# Mutating a minibinder against ribosomal protein bS16

The surface this binder covers runs from a short helix, along an exposed strand, to the helices near the target's C-terminus, mixing small polar side chains with nonpolar and charged ones. It belongs to bS16, a protein of the small ribosomal subunit, here from Bacillota.

Target sequence: MIKIRLARLGAKKKPIYRVVVADVRNARNNGRPVATIGQYDPAKSLSEALTVDTEAALEWLGKGAQPTDTIRSLFKRAGIMAQFEASKK

The binder has 92 residues and meets this surface mainly through helices 1 and 4.

Starting binder: SPFEGMSLSELFGILGNNLNQAAQKPGKSLSTVIKVIKAFRKRASEISPEFRKLNKELYKLIKKDFKLSKKDFKKFKKLAKKIFKIIDKADQ

Folding the sequences together gives this model.
């Protein structure tokens, strides 16, 4: 099972996150992500907070990667889910 | 294009994410940004005069398929910041 999730990075009081793709069943990597496709800084404005490689995100979604609820909400705001649905037609 | 049938909210989201990513480093493809700009141009009556002006300025800057010079990349980042402010207001 491949998931797209946030991985915490940065200072305790000002967390910044990476948007990562992880195989939750692959113990050989000790939970290391398969890819890092973006960054989320909740301290920034809405349009600047999320930076995601859209092509990579669409590729992983097309391979069946499952976004967490938080990632799904962020991807909807960034238009990535709309682009994904359009690509399936 | 698939962008012409999308809501304004979806188009603003796509524009903001792609501009933010392209503003991180030069050389990123701007093809998606150009397509979204064209979709907004076909719907000019639905967007503010301020955004129409910024949309036109952005298109003029990036419409060529050439790598932006360092000077043009600086202009691109400043223009993106103005557009982010508009997108954030529309989202709130």
């Amino acid at each position: 099972m491949i998931k797209i999730r946030l991985a915490r990075l940065g200072a305790k009081k000002k967390p910044i996150y990476r948007v990562v793709v992880a195989d939750v069943r692959n113990a050989r990597n000790n939970g290391r992500p398969v890819a890092t496709i973006g960054q989320y800084d909740p301290a920034k404005s809405l349009s600047e907070a999320l930076t995601v490689d859209t092509e990579a995100a669409l590729e992983w979604l097309g391979k069946g990667a499952q976004p967490t609820d938080t990632i799904r909400s962020l991807f909807k705001r960034a238009g990535i889910m709309a682009q994904f649905e359009a690509s399936k037609k | 294009s698939p962008f012409e049938g999308m809501s304004l909210s979806e188009l603003f989201g796509i524009l903001g994410n792609n501009l933010n990513q392209a503003a991180q480093k030069p050389g990123k493809s701007l093809s998606t940004v150009i397509k979204v700009i064209k979709a907004f141009r076909k719907r000019a009556s639905e967007i503010s005069p301020e955004f129409r002006k910024l949309n036109k300025e952005l298109y003029k800057l990036i419409k060529k398929d050439f790598k932006l010079s360092k000077k043009d990349f600086k202009k691109f980042k400043k223009l993106a910041k103005k557009i982010f402010k508009i997108i954030d207001k529309a989202d709130q």

Every structure and outcome here comes from prediction, and no binding was measured. Each candidate is compared with the baseline, the best design so far, and all mutations are in the binder.

## Ile14Arg

Q: Ile14, in helix 1, rests against the target's Gly79 and Gln83. What does arginine do here?

A: Computed binding drops sharply, and the model finds no convincing placement for the binder. A long, charged side chain probably fits poorly so close to the target's backbone.

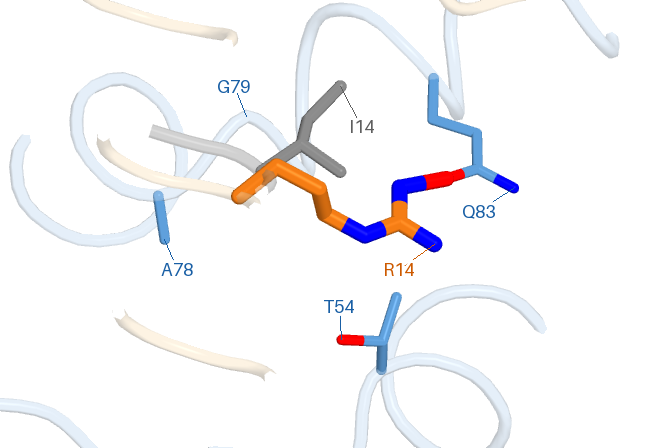
Ile14Arg, with the old side chain in gray, the new one in orange, and target residues Thr54, Ala78, Gly79 and Gln83 in blue. Only one of the repeated predictions is pictured each time, with dashes for its possible hydrogen bonds; the text goes by what most predictions agree on, which may be fewer bonds.

## Asp91Phe

Q: Asp91, in helix 4, only grazes the target's Leu46 and Arg77. How does phenylalanine compare?

A: It brings a predicted gain and joins the baseline. Phe91 lies against Leu46, which likely prefers a nonpolar neighbor to a carboxylate. Elsewhere, the binder's Met6, Asn20 and Gln21 gain packing against target Gln83, Thr51 and Val52, respectively.

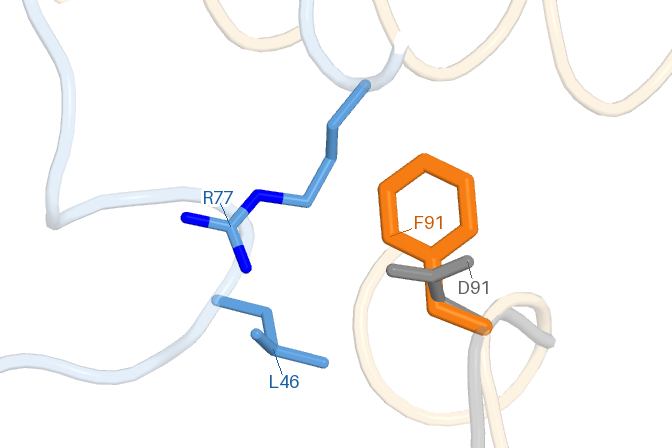
Asp91Phe beside target Leu46 and Arg77.

## Asn17Gln, Gln21Ala and Phe84Glu

Q: In helix 1, Asn17 and Gln21 both hydrogen-bond to the target's Thr54 and Val52 backbone. Phe84, in helix 4, covers target Ser47 and Glu48. What if all three change?

A: The predicted loss is large, with no reliable complex. Lengthening one amide and removing the other may break the bonds along the strand, though no mutation is tested alone.

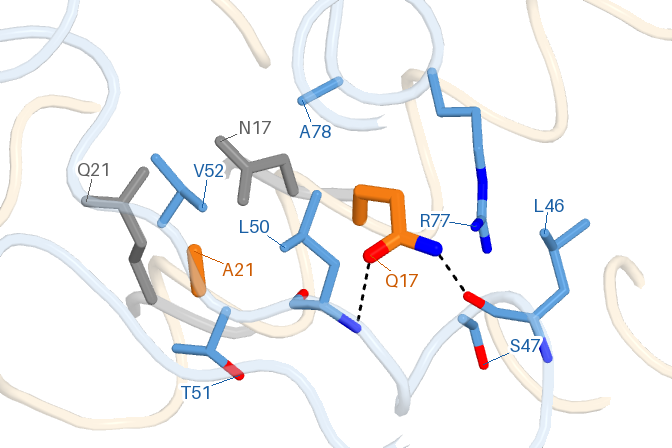
Asn17Gln and Gln21Ala near target Leu50, Thr51, Val52 and Ala78.

## Met6Arg, Phe84Asn and Ile87Leu

Q: The loop residue Met6 contacts target Ala82 and Gln83, while Phe84 and Ile87 meet target Ser47. How does replacing them play out?

A: The modelled interaction gets much weaker. Arg6 keeps only Ala82 and Leu87 hardly reaches Ser47, although Asn84 retains its predecessor's contacts and the binder's Asp88 adds a bond to the target's Leu46 backbone. Thinner nonpolar packing may contribute.

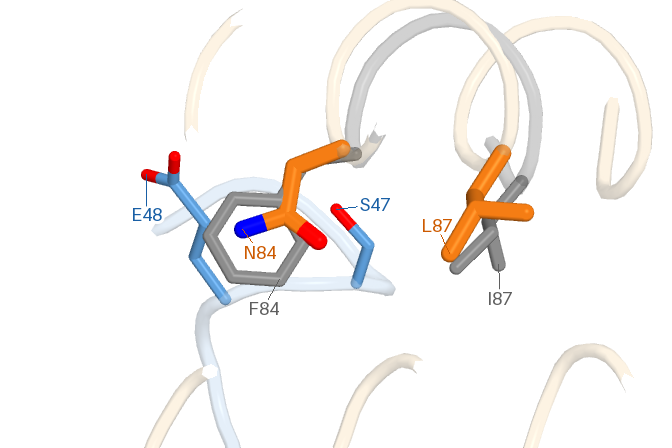
Phe84Asn and Ile87Leu with target Ser47 and Glu48.

## Gly27Asp

Q: Gly27 sits in a loop with no lasting target contact. Does aspartate matter here?

A: It is predicted to be tolerated, with about the same result, so the baseline stays. Asp27 makes no steady contact either. The salt bridge from binder Lys81 to target Glu48 disappears, along with some packing by Met6 and Gln21, at no evident cost.

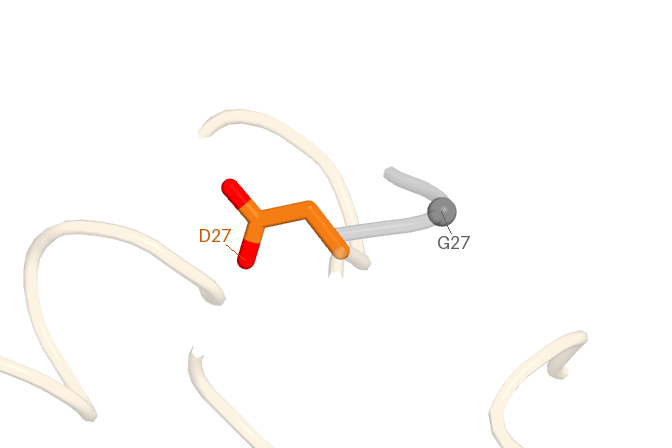
Gly27Asp, with the old binder laid onto the new pose and no target residue near enough to draw.

## Ile87Phe

Q: Ile87, in helix 4, leans on the target's Ser47. What happens with an aromatic ring?

A: Computed binding goes down. Despite its size, Phe87 only brushes Ser47, suggesting that isoleucine's branched shape fits this spot better.

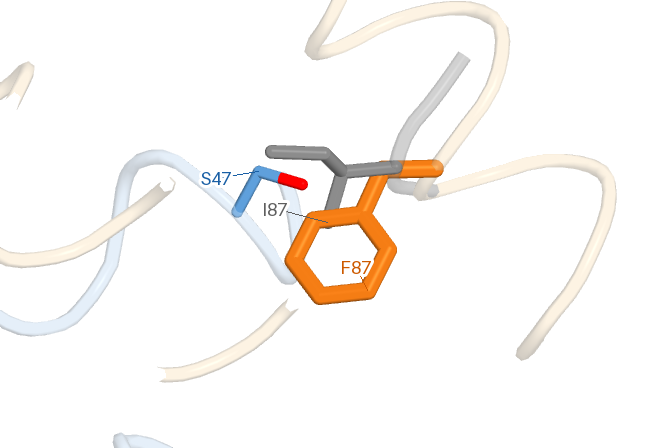
Ile87Phe next to target Ser47.

## Asn20Arg, Gln24Lys and Phe84Lys

Q: In helix 1, Asn20 hydrogen-bonds to the target backbone at Ser47 and Leu50, and Gln24 skims target Thr51. Phe84 also adjoins Ser47. What if all become positively charged?

A: This is a far poorer predicted binder, and it cannot be placed with confidence. Arginine may be too long to reproduce Asn20's backbone bonds, but its effect cannot be separated from that of the lysines.

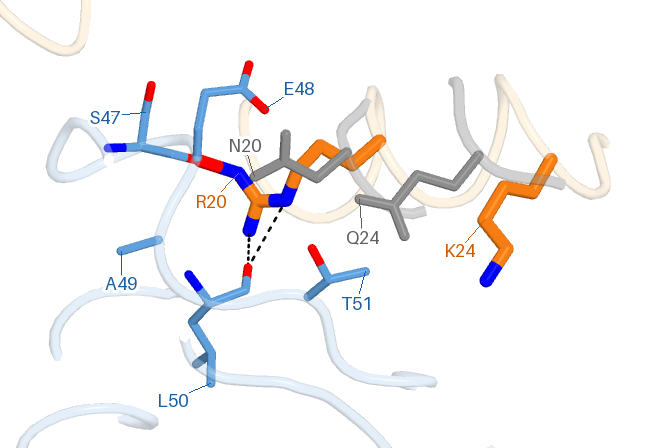
Asn20Arg and Gln24Lys along the target from Ser47 to Thr51.

## Glu10Gln, Lys28Val and Asp88Tyr

Q: Glu10 in helix 1 touches target Ala82, and the loop residue Lys28 just reaches target Asp53. Asp88, in helix 4, hydrogen-bonds to target Ser45 and Ser47. How do their replacements fare?

A: They are predicted to be very damaging, leaving no dependable pose. One plausible cause is that bulky tyrosine cannot accept bonds from both serines as a compact carboxylate does.

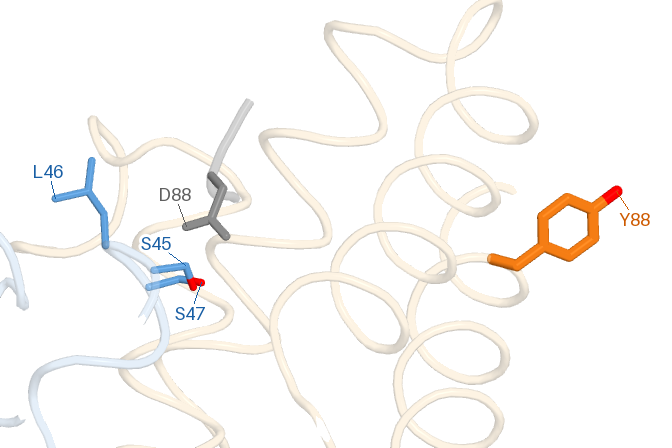
Asp88Tyr laid onto the earlier pose, by target Ser45, Leu46 and Ser47.

## Ile14Glu, Lys81Tyr and Asp88His

Q: Ile14 sits on target Gly79, Lys81 in helix 4 pairs with target Glu48, and Asp88 bonds to the target's serines. What follows from changing them together?

A: Computed binding falls steeply, and the binder's position becomes uncertain. A charge at the packed position 14 and the loss of Asp88's carboxylate are both reasonable suspects.

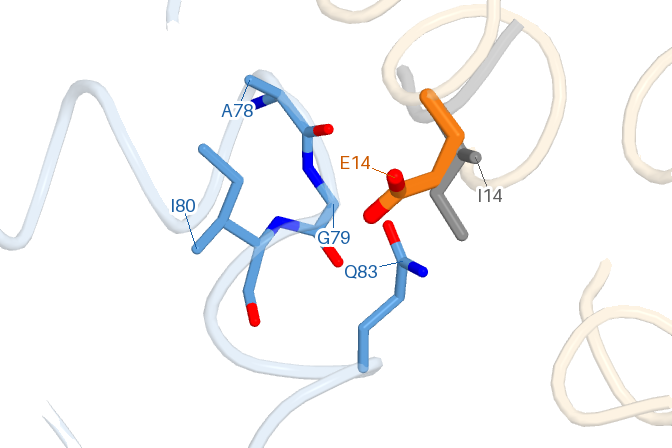
Ile14Glu laid onto the earlier pose, by target Ala78, Gly79, Ile80 and Gln83.

## Glu10Lys, Asn18Glu and Asn20Asp

Q: Along helix 1, Glu10 meets target Ala82, Asn18 grazes target Thr54, and Asn20 bonds to the target backbone. What does altering their charges do?

A: The result is a large predicted loss without a trustworthy complex. Aspartate has asparagine's shape but cannot donate a side-chain hydrogen bond, which could matter at position 20. The other new charges may also contribute.

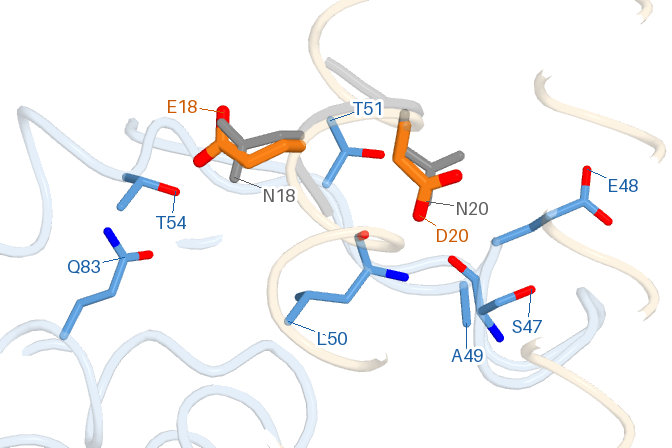
Asn20Asp and Asn18Glu laid onto the earlier pose, near target Ser47, Leu50, Thr51 and Thr54.

## Glu10Asp, Ala23Leu and Phe91Met

Q: Glu10 contacts target Ala82, Ala23 in helix 1 has no steady partner, and Phe91 lies on target Leu46. How does this combination compare?

A: The modelled interaction gets much stronger, and all three mutations enter the baseline. Met91 reaches both Leu46 and Arg77 on the target, perhaps because its flexible chain adapts better than a ring. Asp10 keeps Ala82 and Leu23 makes no stable target contact, but either could share the credit.

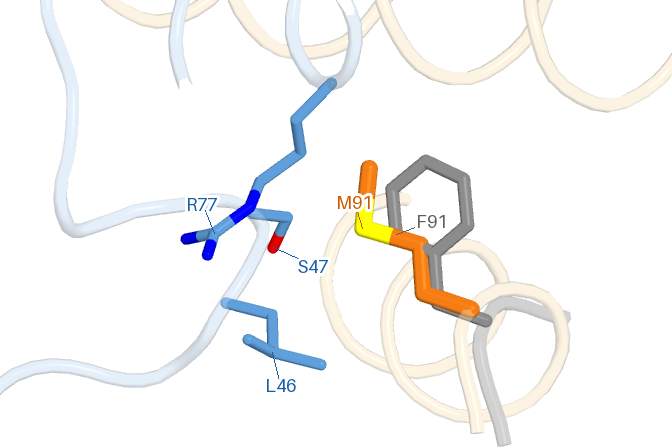
Phe91Met with target Leu46, Ser47 and Arg77.

## Gln21Ser, Asp88Thr and Met91Phe

Q: Gln21 bonds to target Val52 and Thr54, Asp88 to the target's Ser45–Ser47 stretch, and Met91 touches target Leu46 and Arg77. What if the first two become hydroxyl residues and the ring returns?

A: Computed binding goes far down. Ser21 loses the hydrogen bonds, Thr88 bonds only to Ser47, and Phe91 contacts only Leu46. The depleted polar network probably explains much of this.

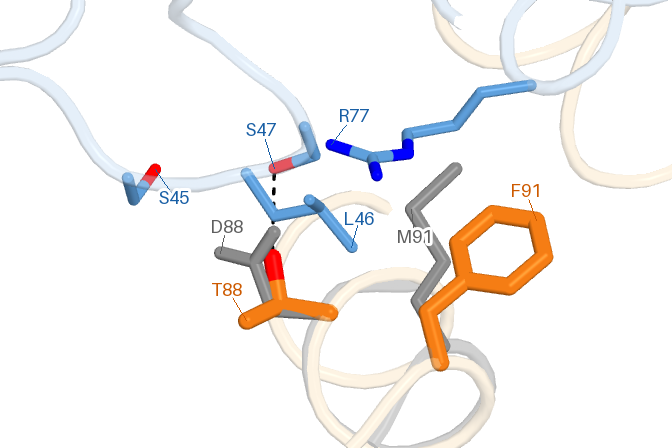
Asp88Thr and Met91Phe beside target Ser45, Leu46, Ser47 and Arg77.

## Ile14Val, Thr32Lys and Phe84Gln

Q: Ile14 rests on target Gly79 and Gln83, Thr32 in helix 2 brushes that same glutamine, and Phe84 covers target Ser47 and Glu48. What comes of mutating them?

A: The candidate is a much poorer predicted binder and adopts a different pose. Val14 and Lys32 lack steady contacts, while Gln84 hydrogen-bonds to target Tyr17, outside the original site. Trimming Ile14 may loosen the original fit, though the cause is not isolated.

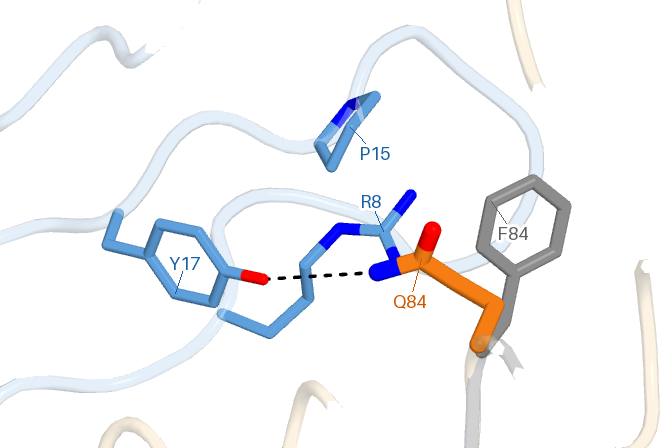
Phe84Gln near target Arg8, Pro15 and Tyr17, with the old binder laid onto the new pose.

## Asp88Pro

Q: Asp88 bonds to the target's Ser45 and Ser47 side chains and to its backbone at Leu46 and Ser47. What does proline do in its place?

A: This mutation alone is predicted to be highly damaging. Pro88 holds no steady contact, and the binder's Met91 loses target Leu46 and Arg77. Proline removes the carboxylate and likely distorts the end of helix 4 too.

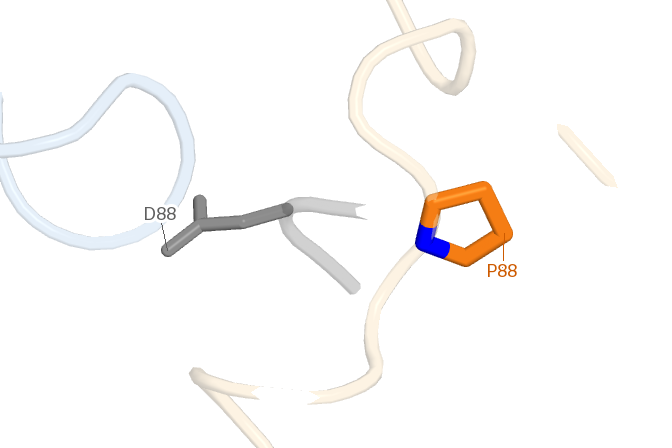
Asp88Pro, with the old binder laid onto the new pose and no target residue close enough to show.

## Asp10Lys, Asn20Thr and Gln21Thr

Q: Asp10 touches target Ala82, while Asn20 and Gln21 hydrogen-bond along the target's strand. How do a lysine and two threonines perform?

A: The modelled interaction gets far weaker, and no credible arrangement emerges. Short, branched threonines probably cannot reproduce the amides' bonds, and the charge reversal at position 10 may add to the cost.

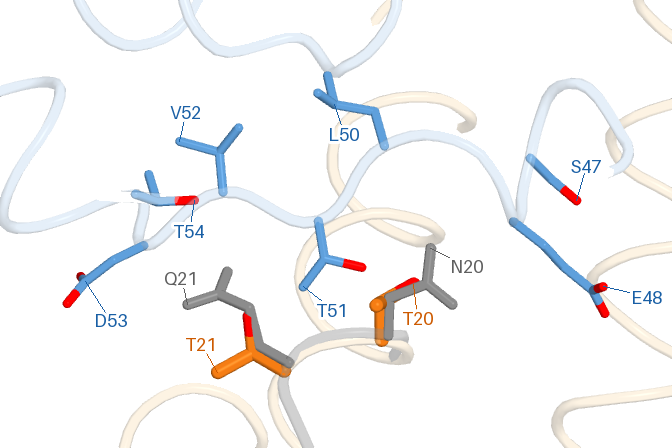
Asn20Thr and Gln21Thr laid onto the earlier pose, by target Ser47, Leu50, Val52 and Thr54.

## Pro2Ile, Gly16Ala and Phe84Glu

Q: Pro2, in the opening loop, grazes target Ala86, and Gly16 in helix 1 hardly meets target Ser47. Phe84 lies against Ser47 and Glu48. What is the effect of replacing all three?

A: The set is predicted to be advantageous and becomes the baseline. Ile2 now settles against Ala86 and Ala16 against Ser47. Glu84 keeps the backbone hydrogen bond and packing with Ser47, but sits near the like-charged Glu48. The added packing, and alanine's preference for helices, may outweigh that repulsion, so Glu84 itself need not be helpful.

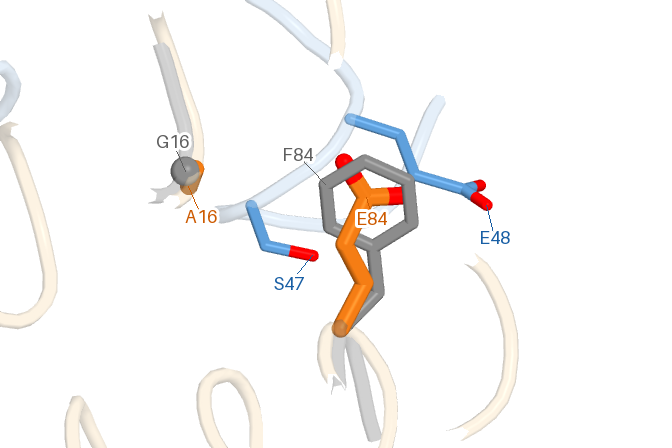
Phe84Glu and Gly16Ala with target Ser47 and Glu48.

## What this target wants from a binder

The best design carries Pro2Ile, Glu10Asp, Gly16Ala, Ala23Leu, Phe84Glu and Asp91Met, and is a far better predicted binder than the start.

Final binder: SIFEGMSLSDLFGILANNLNQALQKPGKSLSTVIKVIKAFRKRASEISPEFRKLNKELYKLIKKDFKLSKKDFKKFKKLAKKIEKIIDKAMQ

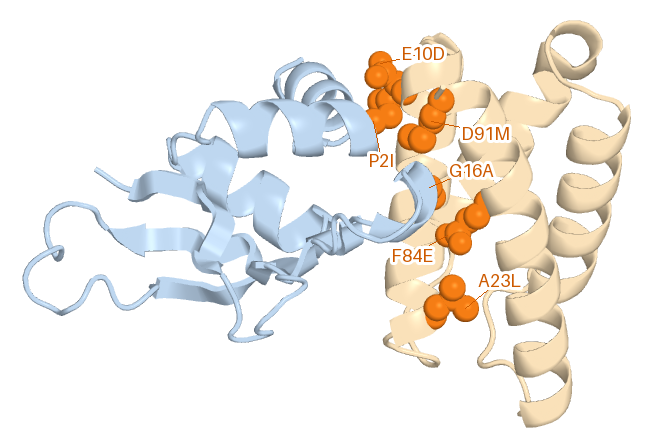
The final complex, with the target in pale blue, the binder in pale orange, and side chains that differ from the start as orange spheres.

The predictions favor a polar core. On helix 1, the amides Asn17, Asn20 and Gln21 bond to the target's exposed backbone and Thr54, although these positions are only varied alongside others. On helix 4, Asp88 offers a compact carboxylate to the target's Ser45–Ser47 stretch.

Around that core, they favor well-fitted nonpolar side chains: isoleucine at 14 against target Gly79 and Gln83, isoleucine at 87 against target Ser47, and a hydrophobic residue at 91 against target Leu46. Met91, Ile2 and Ala16 all add packing, but their support comes from combined mutations. Position 84 need not be aromatic, and loop position 27 accepts aspartate.

The changes to avoid, on these predictions, are arginine at 14, phenylalanine at 87, proline at 88, and combinations that resize or charge the core amides or remove Asp88's carboxylate.